An arginine on a strand of this C40 family peptidase from Polaribacter hydrogen-bonds to the backbone of the starting nanobody's CDR3, while CDR1 and CDR2 rest against a neighbouring helix. All the structures and outcomes here are computed, with the predicted interface scored and nothing measured.

Target: MRKWYIVLLILSLVITSCSSTKNVNNSSRKRVNKTVSKVDRVVANALKYEGVKYRFGGTTTKGMDCSGIVYVSYLEENIQLPRISRDMAKRGRKIALKKAKKGDLLFFKTSKKGRGINHVGLIIAVSNGSIRFIHATTSKGVIISDLSQKYWKNAYVKTNRIL

Starting nanobody: EVQLVESGGGLVQAGGSLRLSCAASGSISLGFLARWYRQAPGKQRELVASIFDNGATDYVDSVKGRFTISRDNAENTLYLQMNSLKPEDTAVYYCWDILLYGGPGTYWGQGTQVTVSS

Predicted starting complex, target first:
């Protein structure tokens, strides 16, 4: 006798289901203003300059050099670094390459004749041992390179963390 | 190879709304930073909005309060909800992403036209 009422009640409750598509938008509305980390802001600042041509001493969209893009990306977050790469290499703490992460600086020696470090890049992504960095090159301007590329791998000197 | 594909553009009257979508081919995950850009005829491409993988967002002043960038990490899809559209929003809209895997560089979509009539 009670089993018949239970079956009818269960069947009547199945009719009203909401579309799952409406729930997707509620989380985005409530989370629009999440805080962006300072590291992420520095990297985002640098990524605005992808494609900018090379200019010695440059720090603007009219042209940039290797330390110029790093300098302005950190300065936009109120962190003033030295303007040239060999002096930048003295700031922050040294990081083992396998512990490198987004926001760290990669320092290079691209010339056999100079006094060591003469180039810098900013790490934008680390995934599965791949390290991608943004830097200004004389031939291509501001580009993203992978540290596994033979030229950059062989020129690599050290990694520093500022933040 | 890997391509970003935009959809949802079209012709709309001023004050109307459109929702743009962007997905990577081959089920490639979106990176930590995704963006929408636009390019009006005869003008340089401009940044419109950015979203980070934690959901944090940033907008150019001219679209604040009207446009909403969002991402669905389960669907690997980037969205731009455009409300209160104005004729000056007429442009080709491009998605951009630093995808988690791939060669050097970043990835651009082919663009989708948005036309706002007065």
């Amino acid at each position: 006798m009670r089993k018949w009422y239970i079956v009818l009640l269960i069947l009547s409750l199945v009719i009203t289901s909401c579309s799952s598509t409406k729930n997707v938008n509620n989380s985005s509305r409530k989370r629009v203003n999440k805080t962006v980390s300072k590291v992420d802001r520095v990297v985002a600042n640098a990524l605005k300059y992808e494609g900018v041509k090379y200019r010695f001493g440059g720090t603007t969209t009219k042209g940039m050099d290797c330390s110029g893009i790093v300098y302005v990306s950190y300065l936009e977050e109120n962190i003033q670094l030295p303007r040239i790469s060999r002096d930048m290499a003295k700031r922050g703490r040294k990081i083992a390459l396998k512990k490198a992460k987004k926001g760290d600086l990669l320092f290079f020696k691209t010339s056999k004749k100079g006094r060591g470090i003469n180039h810098v890049g900013l790490i934008i992504a680390v995934s599965n041992g791949s390290i991608r960095f943004i830097h200004a090159t004389t031939s291509k301007g501001v580009i993203i390179s992978d540290l596994s590329q033979k030229y950059w791998k062989n020129a690599y000197v050290k990694t520093n963390r500022i933040l | 190879e890997v391509q970003l594909v935009e959809s949802g553009g079209g012709l709309v009257q001023a004050g109307g709304s459109l929702r743009l979508s962007c997905a990577a081919s081959g089920s490639i995950s979106l990176g930590f930073l995704a963006r929408w850009y636009r390019q009006a005829p005869g003008k340089q491409r401009e940044l419109v909005a950015s979203i980070f993988d934690n959901g944090a967002t940033d907008y150019v002043d001219s679209v604040k309060g009207r446009f909403t960038i969002s991402r669905d990490n389960a669907e690997n899809t980037l969205y731009l909800q455009m409300n209160s559209l104005k004729p000056e929003d007429t442009a080709v809209y491009y998605c951009w992403d630093i995808l988690l895997y791939g060669g050097p560089g970043t990835y651009w979509g082919q663009g989708t036209q948005v036309t706002v009539s007065s």

Numbering runs sequentially along each chain, with no antibody scheme. Swaps are always in the nanobody, and the parent is the best design so far.

The first mutant changes leucine 33 to isoleucine, arginine 35 to phenylalanine, alanine 56 to glycine and tyrosine 101 to leucine. On the target, the old residues respectively touch Ala44, hydrogen-bond to its backbone, lie against Lys34 and Val36, and bond to Asn128. Computed binding goes down sharply. No reliable pose emerges, and no single swap can be blamed.

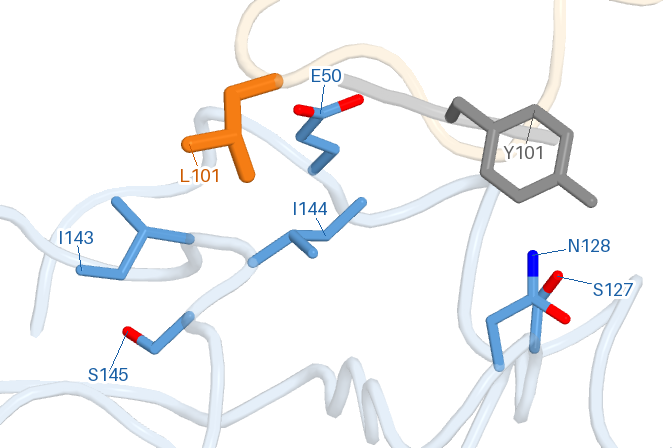
Tyrosine 101 (gray) to leucine (orange), overlaid on the parent's pose near target Ser127 and Asn128 (blue). Dashes in these pictures mark polar contacts in a single prediction; the text follows the consensus of the predictions, so the two can differ.

Next come arginine 35 to glycine, threonine 57 to valine, tyrosine 59 to threonine and leucine 100 to tyrosine. Beyond the arginine's bond, their only steady contact is Leu100 grazing target Ser127. This is a far poorer predicted binder, with no dependable pose. Losing Arg35 is a plausible shared cause.

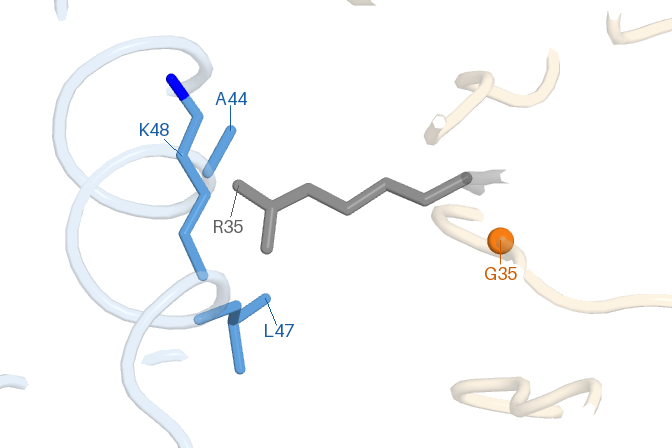
Arginine 35 to glycine, beside target Ala44, Leu47 and Lys48.

Tyrosine 101 to glycine removes the CDR3 side chain that rests on and hydrogen-bonds to target Asn128. The modelled interface improves, making this the parent. Gly101 merely brushes target Ser127, so perhaps the loop gains more from flexibility than it did from the tyrosine's contacts.

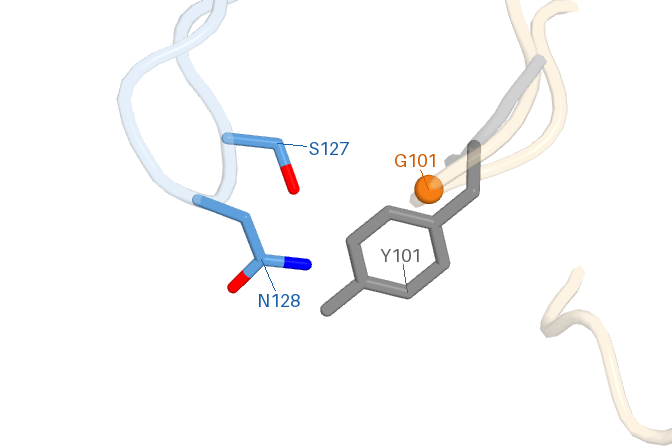
Tyrosine 101 to glycine, near target Ser127 and Asn128.

Another mutant combines phenylalanine 32 to tyrosine, leucine 33 to isoleucine, arginine 35 to isoleucine and threonine 106 to aspartate. Phe32 sits among target Asp40, Val43, Leu47 and Lys102, Leu33 and Arg35 meet target Ala44, and Thr106 bonds to target Glu50 while touching Ile144. Predicted affinity is much lower. In a shifted pose, Tyr32 bonds to the backbone of target Ile124, but the bonds to Ala44 and Glu50 disappear. Isoleucine's side chain cannot hydrogen-bond, and aspartate may repel the glutamate.

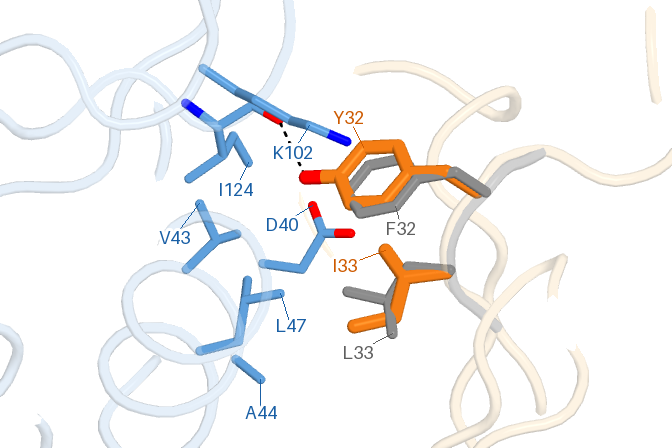
Phenylalanine 32 to tyrosine and leucine 33 to isoleucine, with the parent overlaid on the new pose near target Asp40, Ala44 and Ile124.

Threonine 106 to serine keeps the hydroxyl that bonds to target Glu50 and trims the side chain touching Ile144. Computed binding goes up, and the swap is kept. Ser106 loses that packing but engages Glu50 through both backbone and side chain, possibly because shedding the methyl lets it settle closer.

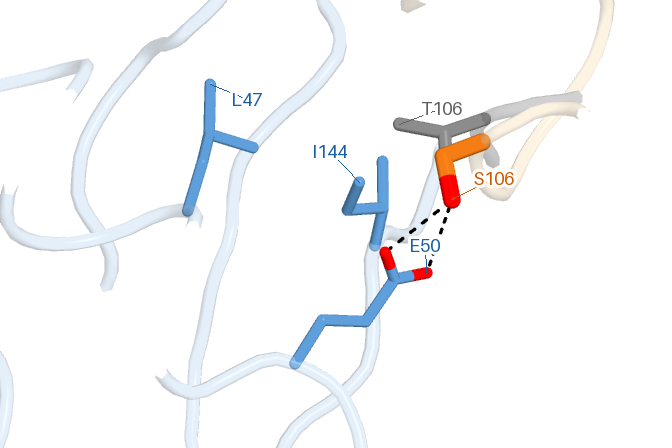
Threonine 106 to serine, beside target Glu50 and Ile144.

Glycine 31 to serine alters a CDR1 position without a lasting target contact. The modelled interface deteriorates badly. The nanobody cannot be placed with confidence, and the contacts do not explain why.

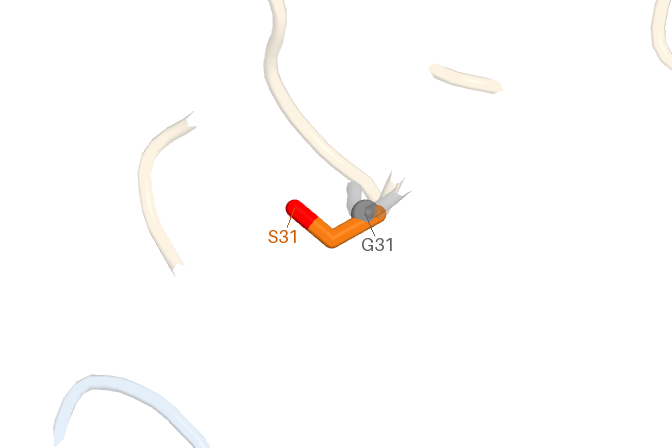
Glycine 31 to serine, overlaid on the parent's pose, with no target residue close enough to draw.

Leucine 100 to glutamate puts an acid where the parent lightly touches target Arg132. Predicted affinity is about the same, so the parent stays. Although you might expect a salt bridge, Glu100 hydrogen-bonds to target Ser127 instead.

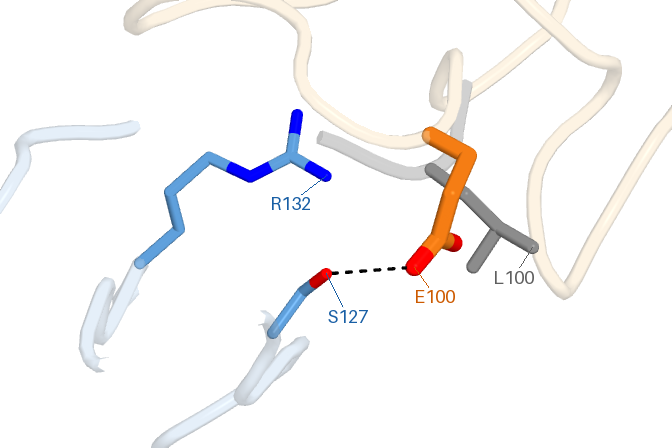
Leucine 100 to glutamate, near target Ser127 and Arg132.

Phenylalanine 32 to isoleucine replaces the ring lying among target Asp40, Val43, Leu47 and Lys102. The mutant is a much poorer predicted binder and has no convincing pose. A shorter, branched side chain probably cannot span that surface, however hydrophobic it is.

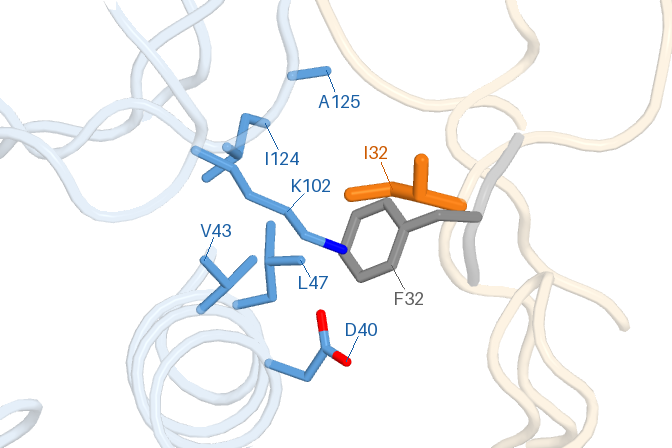
Phenylalanine 32 to isoleucine, among target Asp40, Val43, Leu47 and Lys102.

In CDR2, phenylalanine 52 to serine exchanges the ring covering target Val36, Asp40 and Ala44 for a small polar group. Computed binding goes down steeply, and the pose becomes uncertain. Serine presumably leaves this largely nonpolar patch uncovered.

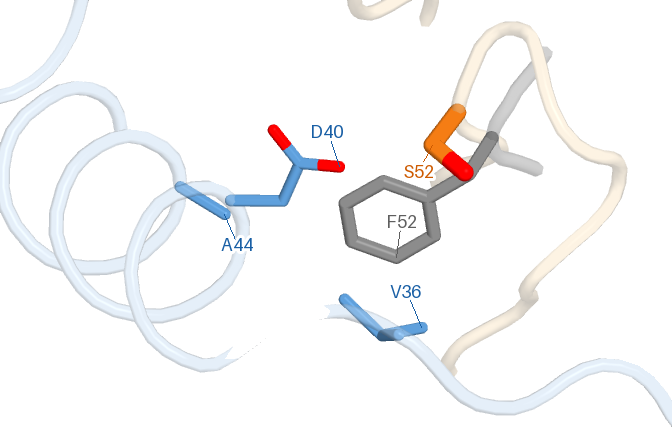
Phenylalanine 52 to serine, facing target Val36, Asp40 and Ala44.

Phenylalanine 52 to proline offers the same patch a compact nonpolar ring. Predicted affinity is far lower, again without a trustworthy pose. Proline likely lacks the reach and may also distort the backbone.

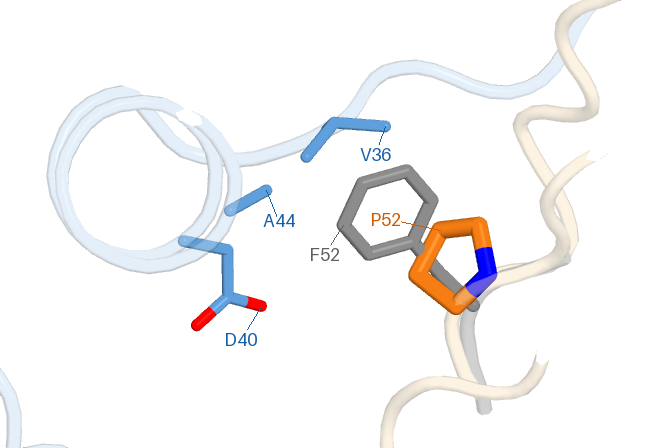
Phenylalanine 52 to proline, overlaid on the parent's pose at target Val36, Asp40 and Ala44.

Now take glycine 31 to serine, alanine 34 to serine, leucine 100 to glutamate and proline 104 to alanine together. Neither CDR1 residue has a steady contact, Leu100 grazes target Arg132, and Pro104 skims target Arg132, Ile144, Ser145 and Asp146. This is a far better predicted binder and becomes the parent. The new residues touch the target lightly at most, and Ala56 leaves target Lys34, but the backbones of Gly102 and Gly105 gain hydrogen bonds to target Arg132. Removing proline might let CDR3 fit better, though no swap is isolated as the cause. Ser31 is harmful alone, so its effect evidently depends on context.

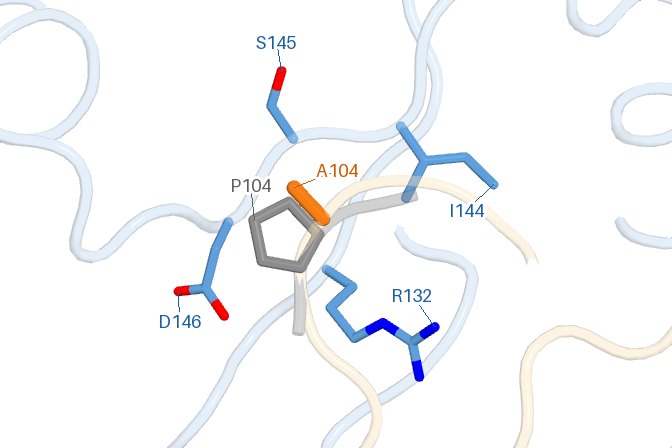
Proline 104 to alanine, near target Arg132, Ile144 and Ser145.

The next mutant carries phenylalanine 52 to tyrosine, isoleucine 98 to valine, glycine 101 to serine and alanine 104 to proline. Phe52 covers its usual patch, Ile98 leans on target Ile124 and bonds through its backbone to Arg132, and the others make glancing contacts. Computed binding goes down. The swapped positions keep similar contacts, but the pose moves, and Glu100 gains a backbone bond to target Arg132 as Gly105 loses one. That fits proline constraining the loop, without proving it.

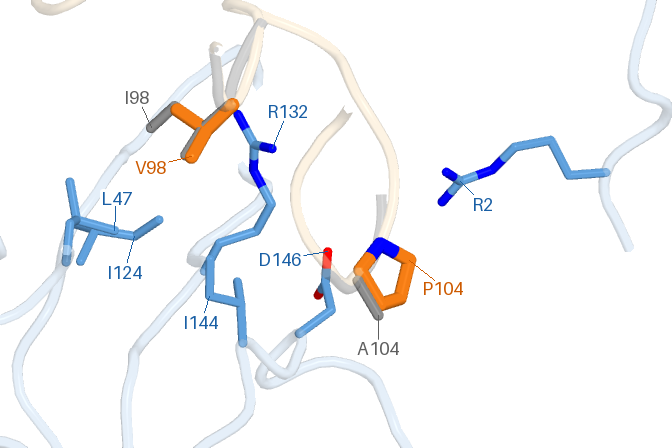
Isoleucine 98 to valine and alanine 104 to proline, with the parent overlaid on the new pose near target Ile124, Arg132 and Ile144.

Phenylalanine 52 to glycine deletes the side chain over target Val36, Asp40 and Ala44. The modelled interface deteriorates severely. The nanobody shifts and Gly52 holds no steady contact, again suggesting that this patch needs bulk.

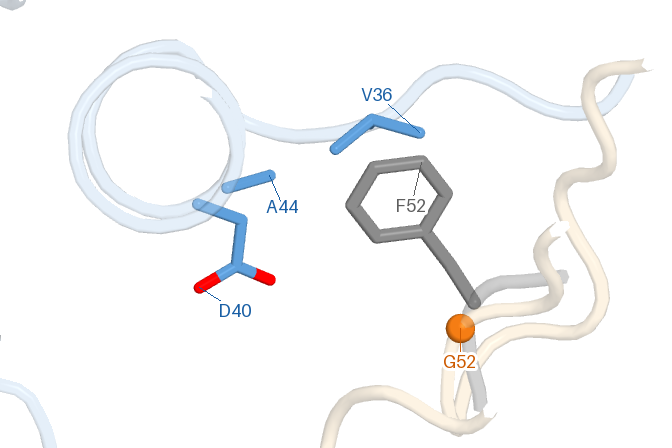
Phenylalanine 52 to glycine, opposite target Val36, Asp40 and Ala44.

Glycine 105 to threonine adds a side chain where the nanobody's backbone bonds to target Arg132 and Ile144. Computed binding is essentially unchanged, and the swap is dropped. Thr105 only brushes those residues, but Ala104 now rests against target Ser145, which may compensate.

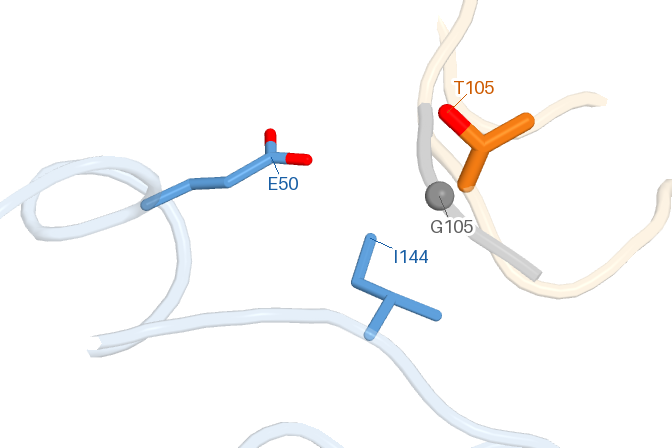
Glycine 105 to threonine, near target Glu50 and Ile144.

Leucine 33 to valine shortens the side chain on target Ala44. Predicted affinity holds level, and the parent stays. Val33 just reaches target Leu47 while Phe32 picks up the Ala44 contact, apparently covering for its neighbour.

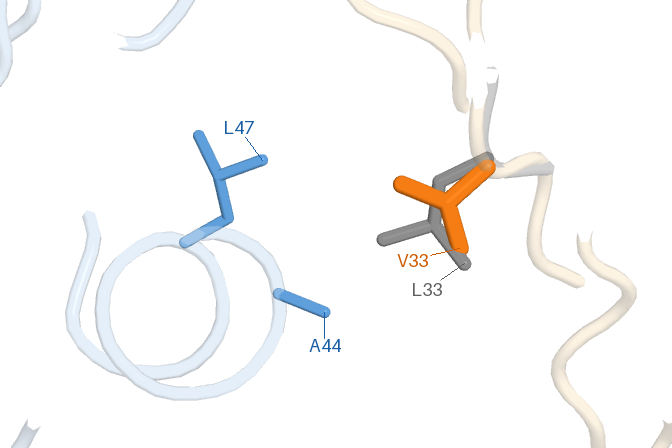
Leucine 33 to valine, beside target Ala44 and Leu47.

Alanine 104 to serine adds a hydroxyl where CDR3 skims target Ile144 and Ser145. The result is a comparable predicted binder and is not kept. Ser104 also grazes target Asp146, but finds no hydrogen bond to the target.

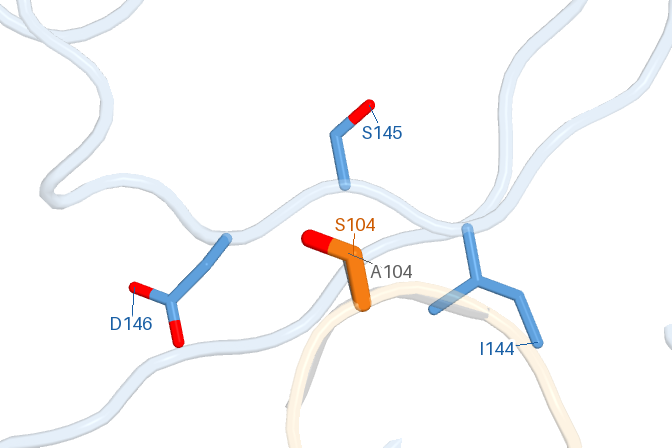
Alanine 104 to serine, near target Ile144, Ser145 and Asp146.

Another combination is leucine 33 to isoleucine, arginine 35 to leucine, isoleucine 98 to threonine and glycine 105 to asparagine. The old CDR1 pair contacts target Ala44, and the CDR3 pair target Ile124, Arg132 and Ile144. Computed binding goes down a long way. Asn105 bonds to target Arg132 and Ile144, but the pose shifts, Leu35 makes no steady contact, Thr98 leaves target Ile124, and Leu99 and Gly102 lose their bonds to Arg132. These losses probably add up.

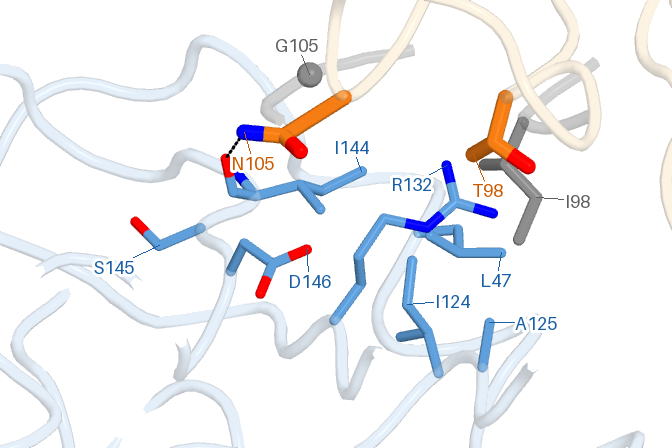
Glycine 105 to asparagine and isoleucine 98 to threonine, around target Ile124, Arg132 and Ile144.

Glycine 103 to serine changes a residue whose backbone bonds to target Arg132. The modelled interface is no better or worse, so glycine stays. That bond survives, and new packing of Ala104 against target Ser145 may offset Gly105 losing its own bond to Arg132.

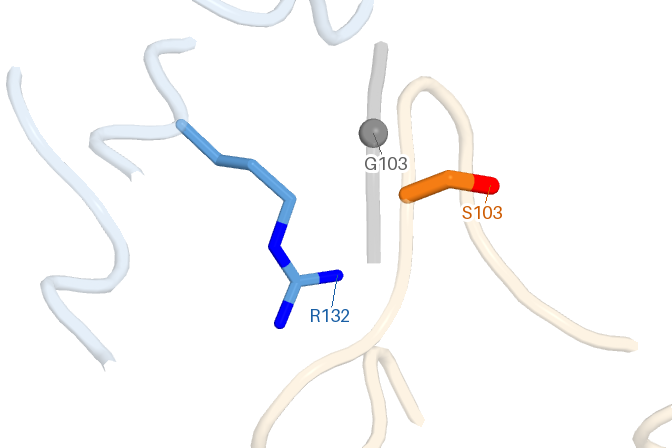
Glycine 103 to serine, beside target Arg132.

The best design overall, a far better predicted binder than the start, carries Ser31, Ser34, Glu100, Gly101, Ala104 and Ser106.

Final nanobody: EVQLVESGGGLVQAGGSLRLSCAASGSISLSFLSRWYRQAPGKQRELVASIFDNGATDYVDSVKGRFTISRDNAENTLYLQMNSLKPEDTAVYYCWDILEGGGAGSYWGQGTQVTVSS

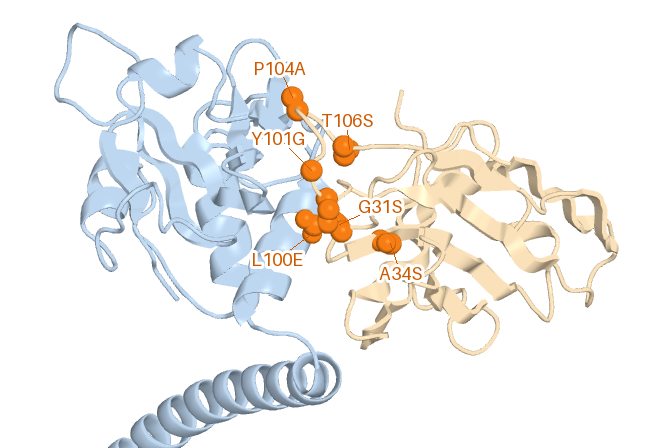
The final complex, with the target pale blue, the nanobody pale orange and changed side chains as orange spheres.

For this target, the predictions favor aromatic rings against the helix, with nanobody Phe32 over target Val43 and Leu47, Phe52 over target Val36 and Ala44, and the untested Trp96 on target Leu47. They also favor keeping Arg35 bonded to the backbone of target Ala44 and hydrophobic Ile98 against target Ile124, although both are only ever swapped alongside other residues.

In CDR3, they favor small residues at 101 and 104, a backbone able to hydrogen-bond around target Arg132, and serine at 106 facing target Glu50. Nanobody positions 33, 100 and 103 to 105 tolerate some variation. The clearest thing to avoid is losing the aromatic ring at 32 or 52, while combined swaps give weaker warnings against proline at 104 and an acid at 106.